A protein face built largely from β-strands poses an awkward chemical problem: nonpolar, polar and charged side chains lie side by side, and a partner must cover the first without stranding the others away from water. The target here, a restriction endonuclease from Bacillota, presented such a face to an 85-residue helical minibinder. All structures and effects on binding were computed, not measured.

Target sequence: MGNLLLKQGNEFINRAEISELLGGNPQSGITVASKTNAILLFKNAEELYSDYFYPRGSYEFCMYTGIGRNGHQDSLENKMYDLNMAVLSHKKQGKPLLLFEKRKRKYCFVGEYELTETHQNIQPDDEKFLRRVFVFHLKKIADTAELALF

Starting binder: MKPEIPFRLKSFQRRFNAFEAEFLRDMANPDVDPDKVISLYGQALDLRVNIFDGIEANPKSKILHRYFARLQEIIRELKRVAFGF

Predicted structure:
Amino acid sequence: MGNLLLKQGNEFINRAEISELLGGNPQSGITVASKTNAILLFKNAEELYSDYFYPRGSYEFCMYTGIGRNGHQDSLENKMYDLNMAVLSHKKQGKPLLLFEKRKRKYCFVGEYELTETHQNIQPDDEKFLRRVFVFHLKKIADTAELALF
Amino acid sequence: MKPEIPFRLKSFQRRFNAFEAEFLRDMANPDVDPDKVISLYGQALDLRVNIFDGIEANPKSKILHRYFARLQEIIRELKRVAFGF
Repeated sequence: MGNLLLKQGNEFINRAEISELLGGNPQSGITVASKTNAILLFKNAEELYSDYFYPRGSYEFCMYTGIGRNGHQDSLENKMYDLNMAVLSHKKQGKPLLLFEKRKRKYCFVGEYELTETHQNIQPDDEKFLRRVFVFHLKKIADTAELALF
Repeated sequence: MKPEIPFRLKSFQRRFNAFEAEFLRDMANPDVDPDKVISLYGQALDLRVNIFDGIEANPKSKILHRYFARLQEIIRELKRVAFGF
């Protein structure tokens, strides 16, 4: 057991490398780290329609859509409900949000964020049916994260 | 956040009117705080979800569609101001 220090700009070859280090689901856009007390958020740098950093050219804020491609994300029947609730309650649960950005062939740690506001939006599912999604307004609070590994 | 509460026009109208007054005041202010514009954008999204639920229940209502169209205009403006596109 030891401490891990993540710094903005740290690079990882793939999700497997991050998952080996911190745990969690290597294929999920939101996952609870199993090896440390944190929630991991992944944002694709090439997706500029629903998730983006602002102001332009800055990582200070992130507009981040909840997880779940189908069904209303705020429905108790949604399989991803608990993950979205984990983000919603992350401060109450004492779990930092750690944001990683997927670039062409690598992942980069961006920083620690905290949730400042939550709203909803309407987006189509895989079959074009409209559903409610969470919109998490995140503010960057640190360029680094020091994590105690379990 | 998601009890199955029926859409109520008067409740929506009160929220919308307060929001629109704030929107107009803030957009007329060249020194408005960028964080405030982001907050207004989020509030506009919430209102759009609310009116969308109303339209689903009463799809032929002209007044609901007029509110929806106005919200679309406001959201476009807030998005342009907040994010540059």

Each round altered the template, meaning the best design so far. The first replacement was G42F, in the binder's second helix, where glycine had made a backbone hydrogen bond to target His119. Applied to the template, it was predicted to favor binding strongly, and it was carried forward. The new ring lay against target Met63, Glu117, His119 and His137, probably covering surface that glycine had left bare. Farther along the helix, binder Phe52 and Glu56 gained contact with target His72.

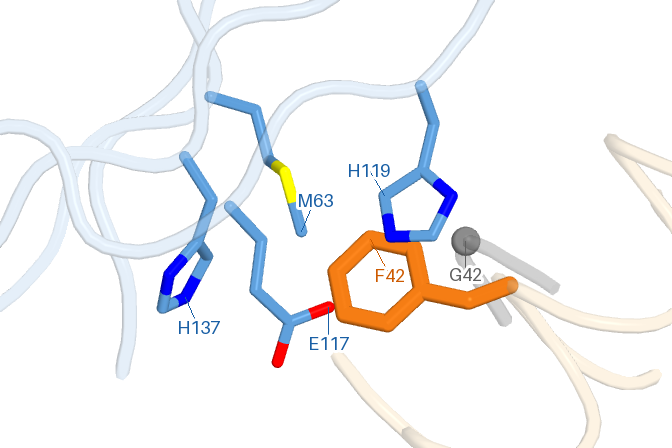
G42F, with the old residue in gray, the new in orange, and target Met63, Glu117, His119 and His137 in blue. Dashes in these pictures mark polar contacts in a single prediction; the discussion ignores those that don't recur across predictions.

F83Y added a hydroxyl to a third-helix ring that rested on target Tyr52, Tyr54 and Met63. The prediction amounted to a large setback, and the template stood. No reliable bound arrangement emerged, perhaps because this largely nonpolar patch offered the hydroxyl neither room nor a partner.

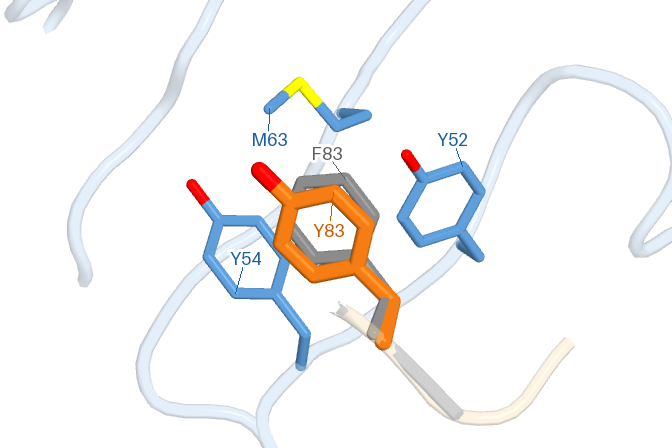
F83Y beside target Tyr52, Tyr54 and Met63.

F42L/F85V changed both the ring over target Met63, Glu117, His119 and His137 and the terminal residue touching target Tyr52. The variant was classed as lowering predicted affinity and was set aside. Binder Leu42 kept target Met63 and His119 but missed Glu117 and His137, while binder Val85 met target Leu48 and Tyr52. Reduced coverage at position 42 was a plausible cause, although the replacements were not separated.

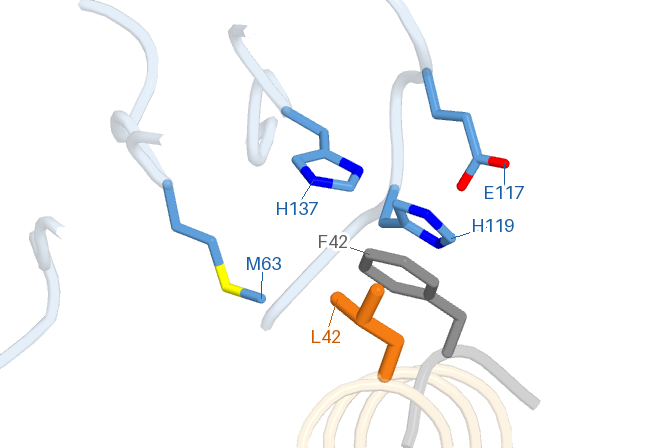
F42L among target Met63, Glu117, His119 and His137.

F42N put a small amide in place of the same ring. In the modelled comparison, the advantage went to the template by a wide margin. The variant could not be placed with confidence, suggesting that hydrogen-bonding capacity was no substitute for a broad nonpolar face.

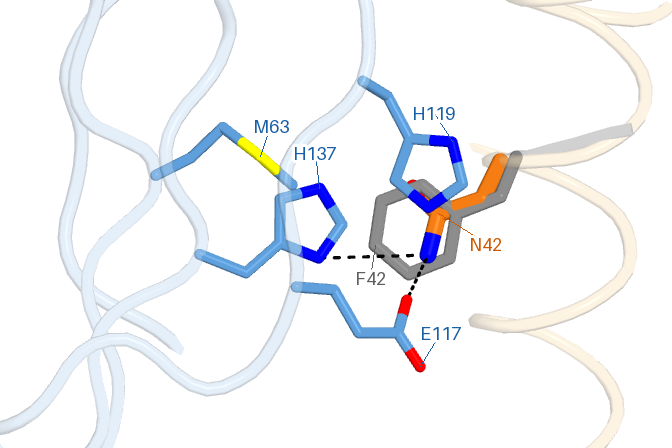
F42N with target Met63, Glu117, His119 and His137.

K79V replaced a third-helix lysine that lay against target Tyr52 and hydrogen-bonded to the backbone of target Tyr49. Set against the template, the variant ranked lower for predicted binding and was dropped. Valine still touched Tyr52 but lacked the hydrogen bond. That loss, or the poor fit of a β-branched residue in a helix, may have contributed.

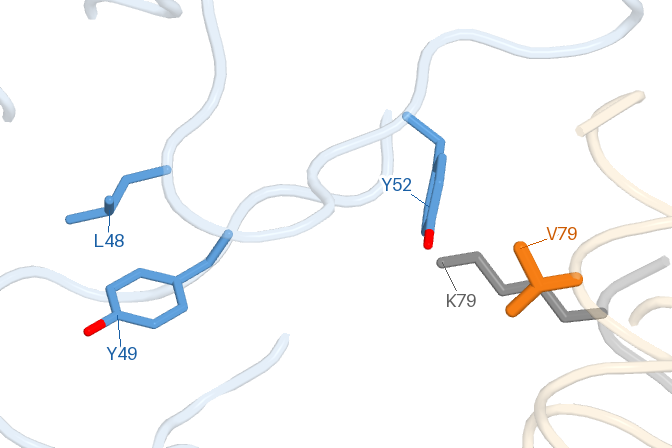
K79V near target Leu48, Tyr49 and Tyr52.

F68I exchanged a third-helix ring in contact with target Ile122 for a branched aliphatic group. Its computed binding outlook was strongly negative, and the template remained. No dependable complex was obtained; isoleucine possibly lacked the reach to meet the target or the shape to brace the binder's own helices.

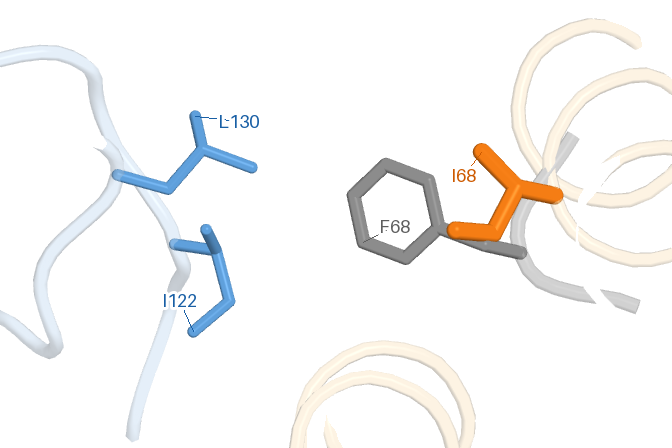
F68I beside target Ile122 and Leu130.

L45R introduced a charge in the second helix, where leucine only grazed target His119, Gln120 and Asn121. Made on the template, it was predicted to disfavor binding severely and was not kept. The binder's placement became uncertain. A bulky, strongly hydrated guanidinium group may have been hard to accommodate between the two proteins.

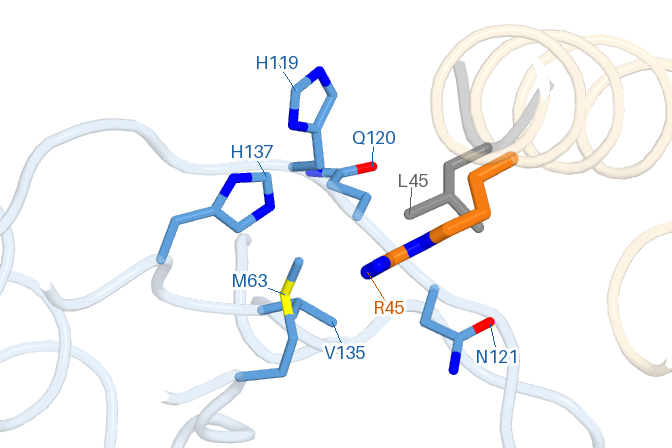
L45R amid target Met63, His119, Gln120, Asn121, Val135 and His137.

E4R reversed a charge in the binder's N-terminal loop, where glutamate had made no lasting contact. The computed verdict was an improvement, and the variant became the template. Binder Arg4 formed a salt bridge with target Asp74 and lay against target Arg132, while binder Met1 settled on target Leu88 and Phe134. Arginines can stack despite their like charges, and the nearby carboxylate probably offset the repulsion and helped tether the loop.

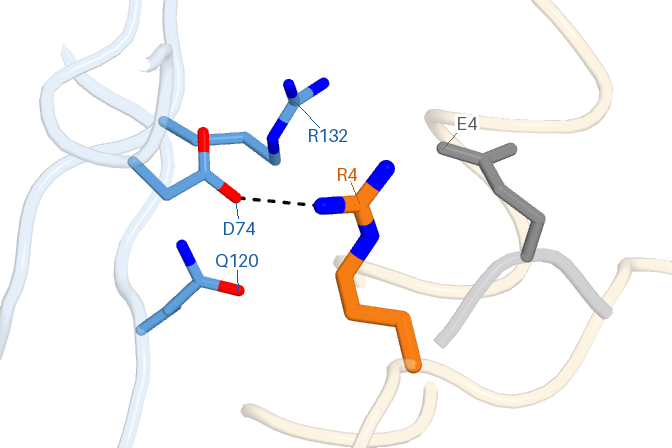
E4R with target Asp74, Gln120 and Arg132, the old binder superimposed on the new pose.

R4E/F42T withdrew that arginine from target Asp74 and Arg132 and replaced the ring over target Met63 and its neighbors with threonine. The pair was rated as sharply lowering predicted affinity and was discarded. No trustworthy arrangement was found. Each replacement removed a feature favored earlier, so both may have contributed.

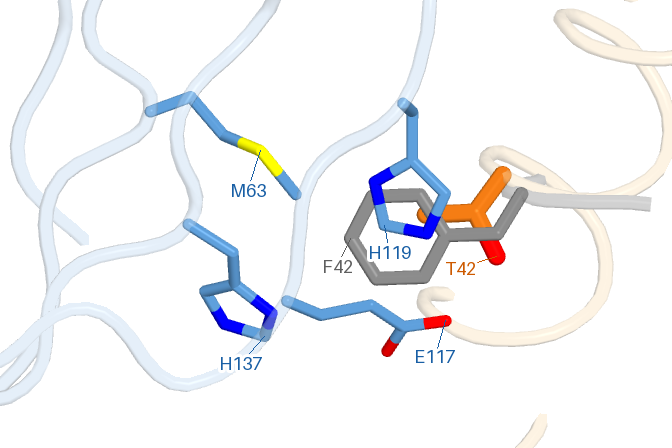
F42T facing target Met63, Glu117, His119 and His137.

F42Y/F52M added a hydroxyl to the same ring and substituted methionine for another second-helix phenylalanine, which touched target His72, Ile122, Leu130 and Arg132. The template held a large predicted advantage and was retained. The variant's binding mode was unresolved. A poorly accommodated hydroxyl, the loss of a rigid ring at position 52, or both could have been responsible.

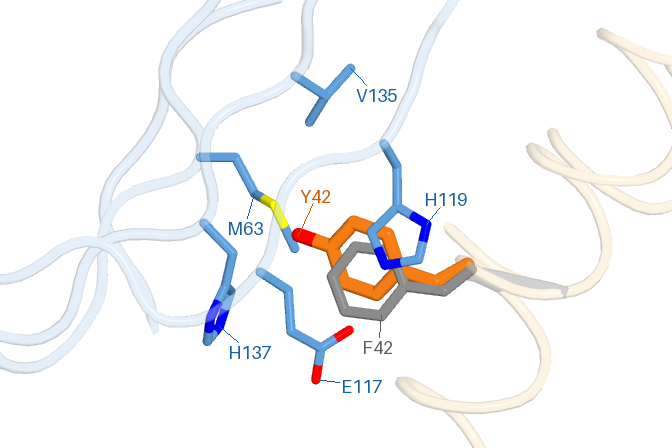
F42Y, overlaid on the earlier design's pose, with target Met63, Glu117, His119, Val135 and His137.

L45K returned to the leucine that skimmed target His119, Gln120 and Asn121. Compared with the template, it ranked lower for modelled binding and was not adopted. Lysine hydrogen-bonded to target Asn121, but binder Met1, Ile38 and Phe42 lost contact with target Leu88, Tyr54 and Glu117, respectively. As with arginine, a long cation seemed ill suited here, though the slimmer lysine cost less.

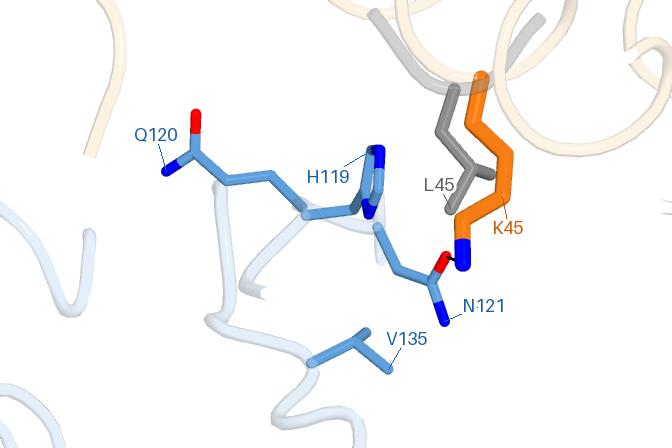
L45K beside target His119, Gln120, Asn121 and Val135.

F42G removed the ring from target Met63, Glu117, His119 and His137, now with binder Arg4 present. The predicted outlook was much poorer, so phenylalanine stayed. Glycine recovered its backbone hydrogen bond to target His119, but binder Phe52 and Glu56 let go of target His72. This mirrored the first round and suggested that the ring also helped seat the rest of the helix.

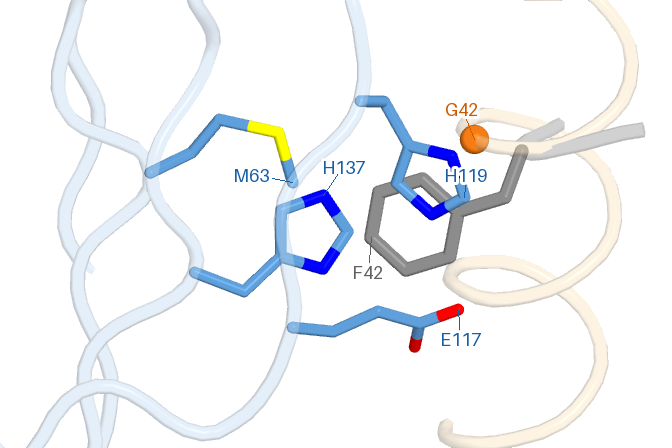
F42G opposite target Met63, Glu117, His119 and His137.

F68L placed leucine where phenylalanine, in this template, touched target Leu130. The replacement was predicted to weigh heavily against binding and was rejected. No convincing complex resulted. Since leucine suits helices yet fared as badly as isoleucine, the size or flatness of the ring probably mattered more than hydrophobicity alone.

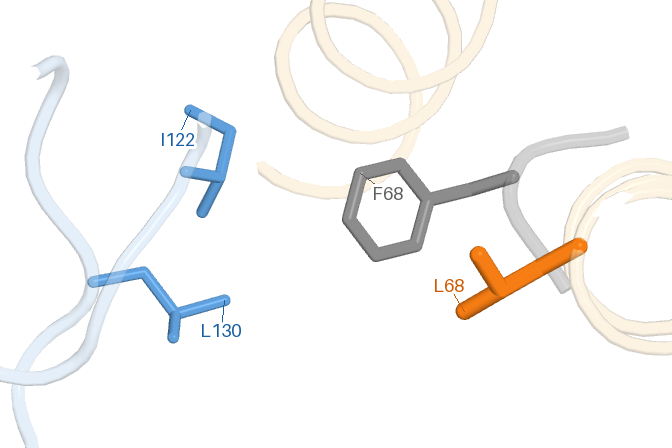
F68L next to target Ile122 and Leu130.

Y41A truncated a second-helix tyrosine that only brushed target Tyr52, Met63 and Asn121. The result was a major predicted setback, leaving the template unchanged. Alanine made no persistent contact, and although binder Leu45 and Val49 gained packing, binder Phe42, Arg48 and Phe52 each lost some. The tyrosine's own light contacts did not explain so large an effect; it may have supported its neighbors.

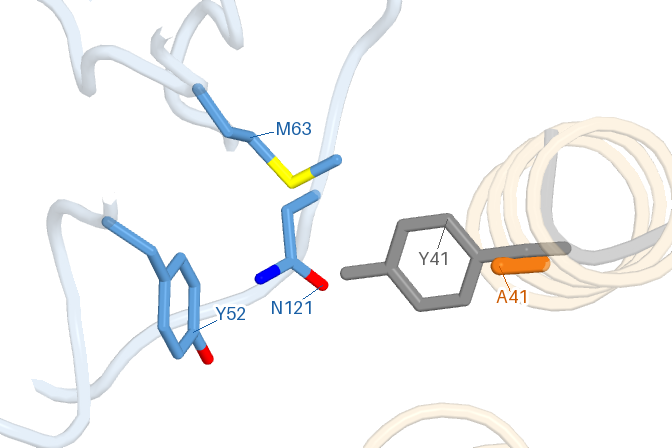
Y41A near target Tyr52, Met63 and Asn121.

R48L/K79E replaced two basic residues. Binder Arg48, in the second helix, had hydrogen-bonded to target Asn121 and touched Ile122, while binder Lys79 had engaged target Tyr49 and Tyr52. The variant was classed as enhancing predicted affinity and became the template. Both hydrogen bonds disappeared, but the new leucine stayed on target Ile122 and the glutamate on target Tyr52. Binder Met1 also gained target Thr118 and Gln120, and binder Tyr41 gained target Met63. Leucine plausibly suited its nonpolar neighbor, but neither replacement could be credited alone.

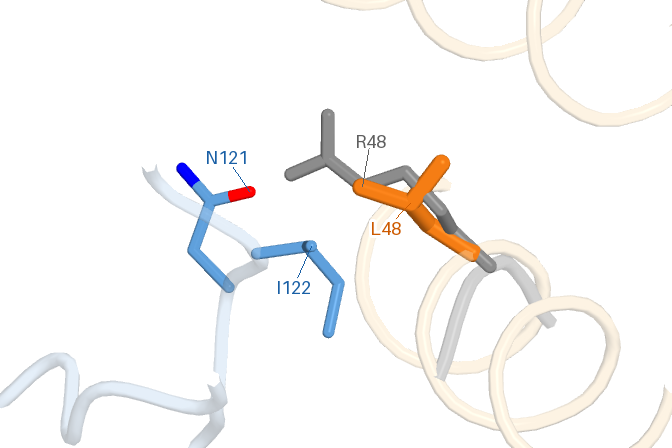
R48L beside target Asn121 and Ile122.

D46A removed a second-helix carboxylate that hydrogen-bonded to target His119. The modelled comparison was roughly a tie, and the template was kept. Alanine had no stable contact with the target. The hydrogen bond may have returned little more than it cost to strip water from the aspartate.

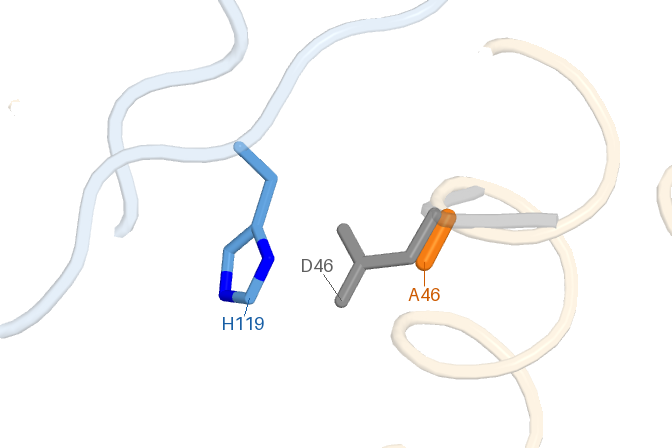
D46A next to target His119.

E56D shortened a second-helix side chain that hydrogen-bonded to target His72 and formed a salt bridge with target Arg132. The variant ranked about level with the template for predicted binding, and glutamate was retained. Aspartate maintained neither interaction, which suggested that these polar links added little, perhaps because water competed for them.

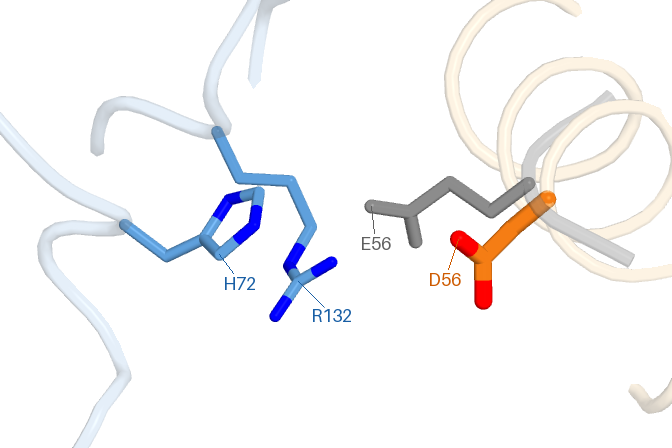
E56D with target His72 and Arg132.

The best design overall carried E4R/G42F/R48L/K79E. It ranked far above the start for predicted binding, and its interface was modelled with confidence.

Final binder: MKPRIPFRLKSFQRRFNAFEAEFLRDMANPDVDPDKVISLYFQALDLLVNIFDGIEANPKSKILHRYFARLQEIIRELERVAFGF

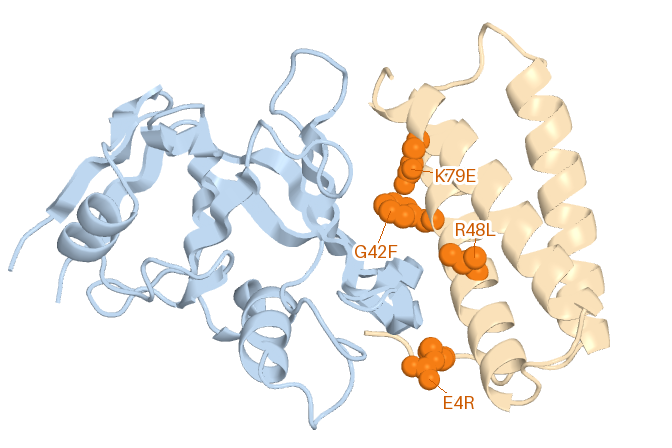
The whole final complex, with the target in pale blue, the binder in pale orange, and side chains that differ from the start as orange spheres.

Above all, the predictions favored phenylalanine at several binder positions: 42 over target Met63, Glu117, His119 and His137; 83 against target Tyr52, Tyr54 and Met63; and 68 on target Ile122 and Leu130. Binder Phe52 shared that last patch, although it was never varied alone. They also favored tyrosine at binder position 41, leucine at 45, and arginine at 4, within reach of target Asp74. Binder Leu48 and Glu79 were favored as a pair, whereas the polar contacts of binder Asp46 and Glu56 appeared individually dispensable. The choices to avoid, on these predictions, were small or polar residues at binder position 42, branched aliphatic ones at 68, a ring hydroxyl at 83, positive charge at 45, truncation at 41 and valine at 79.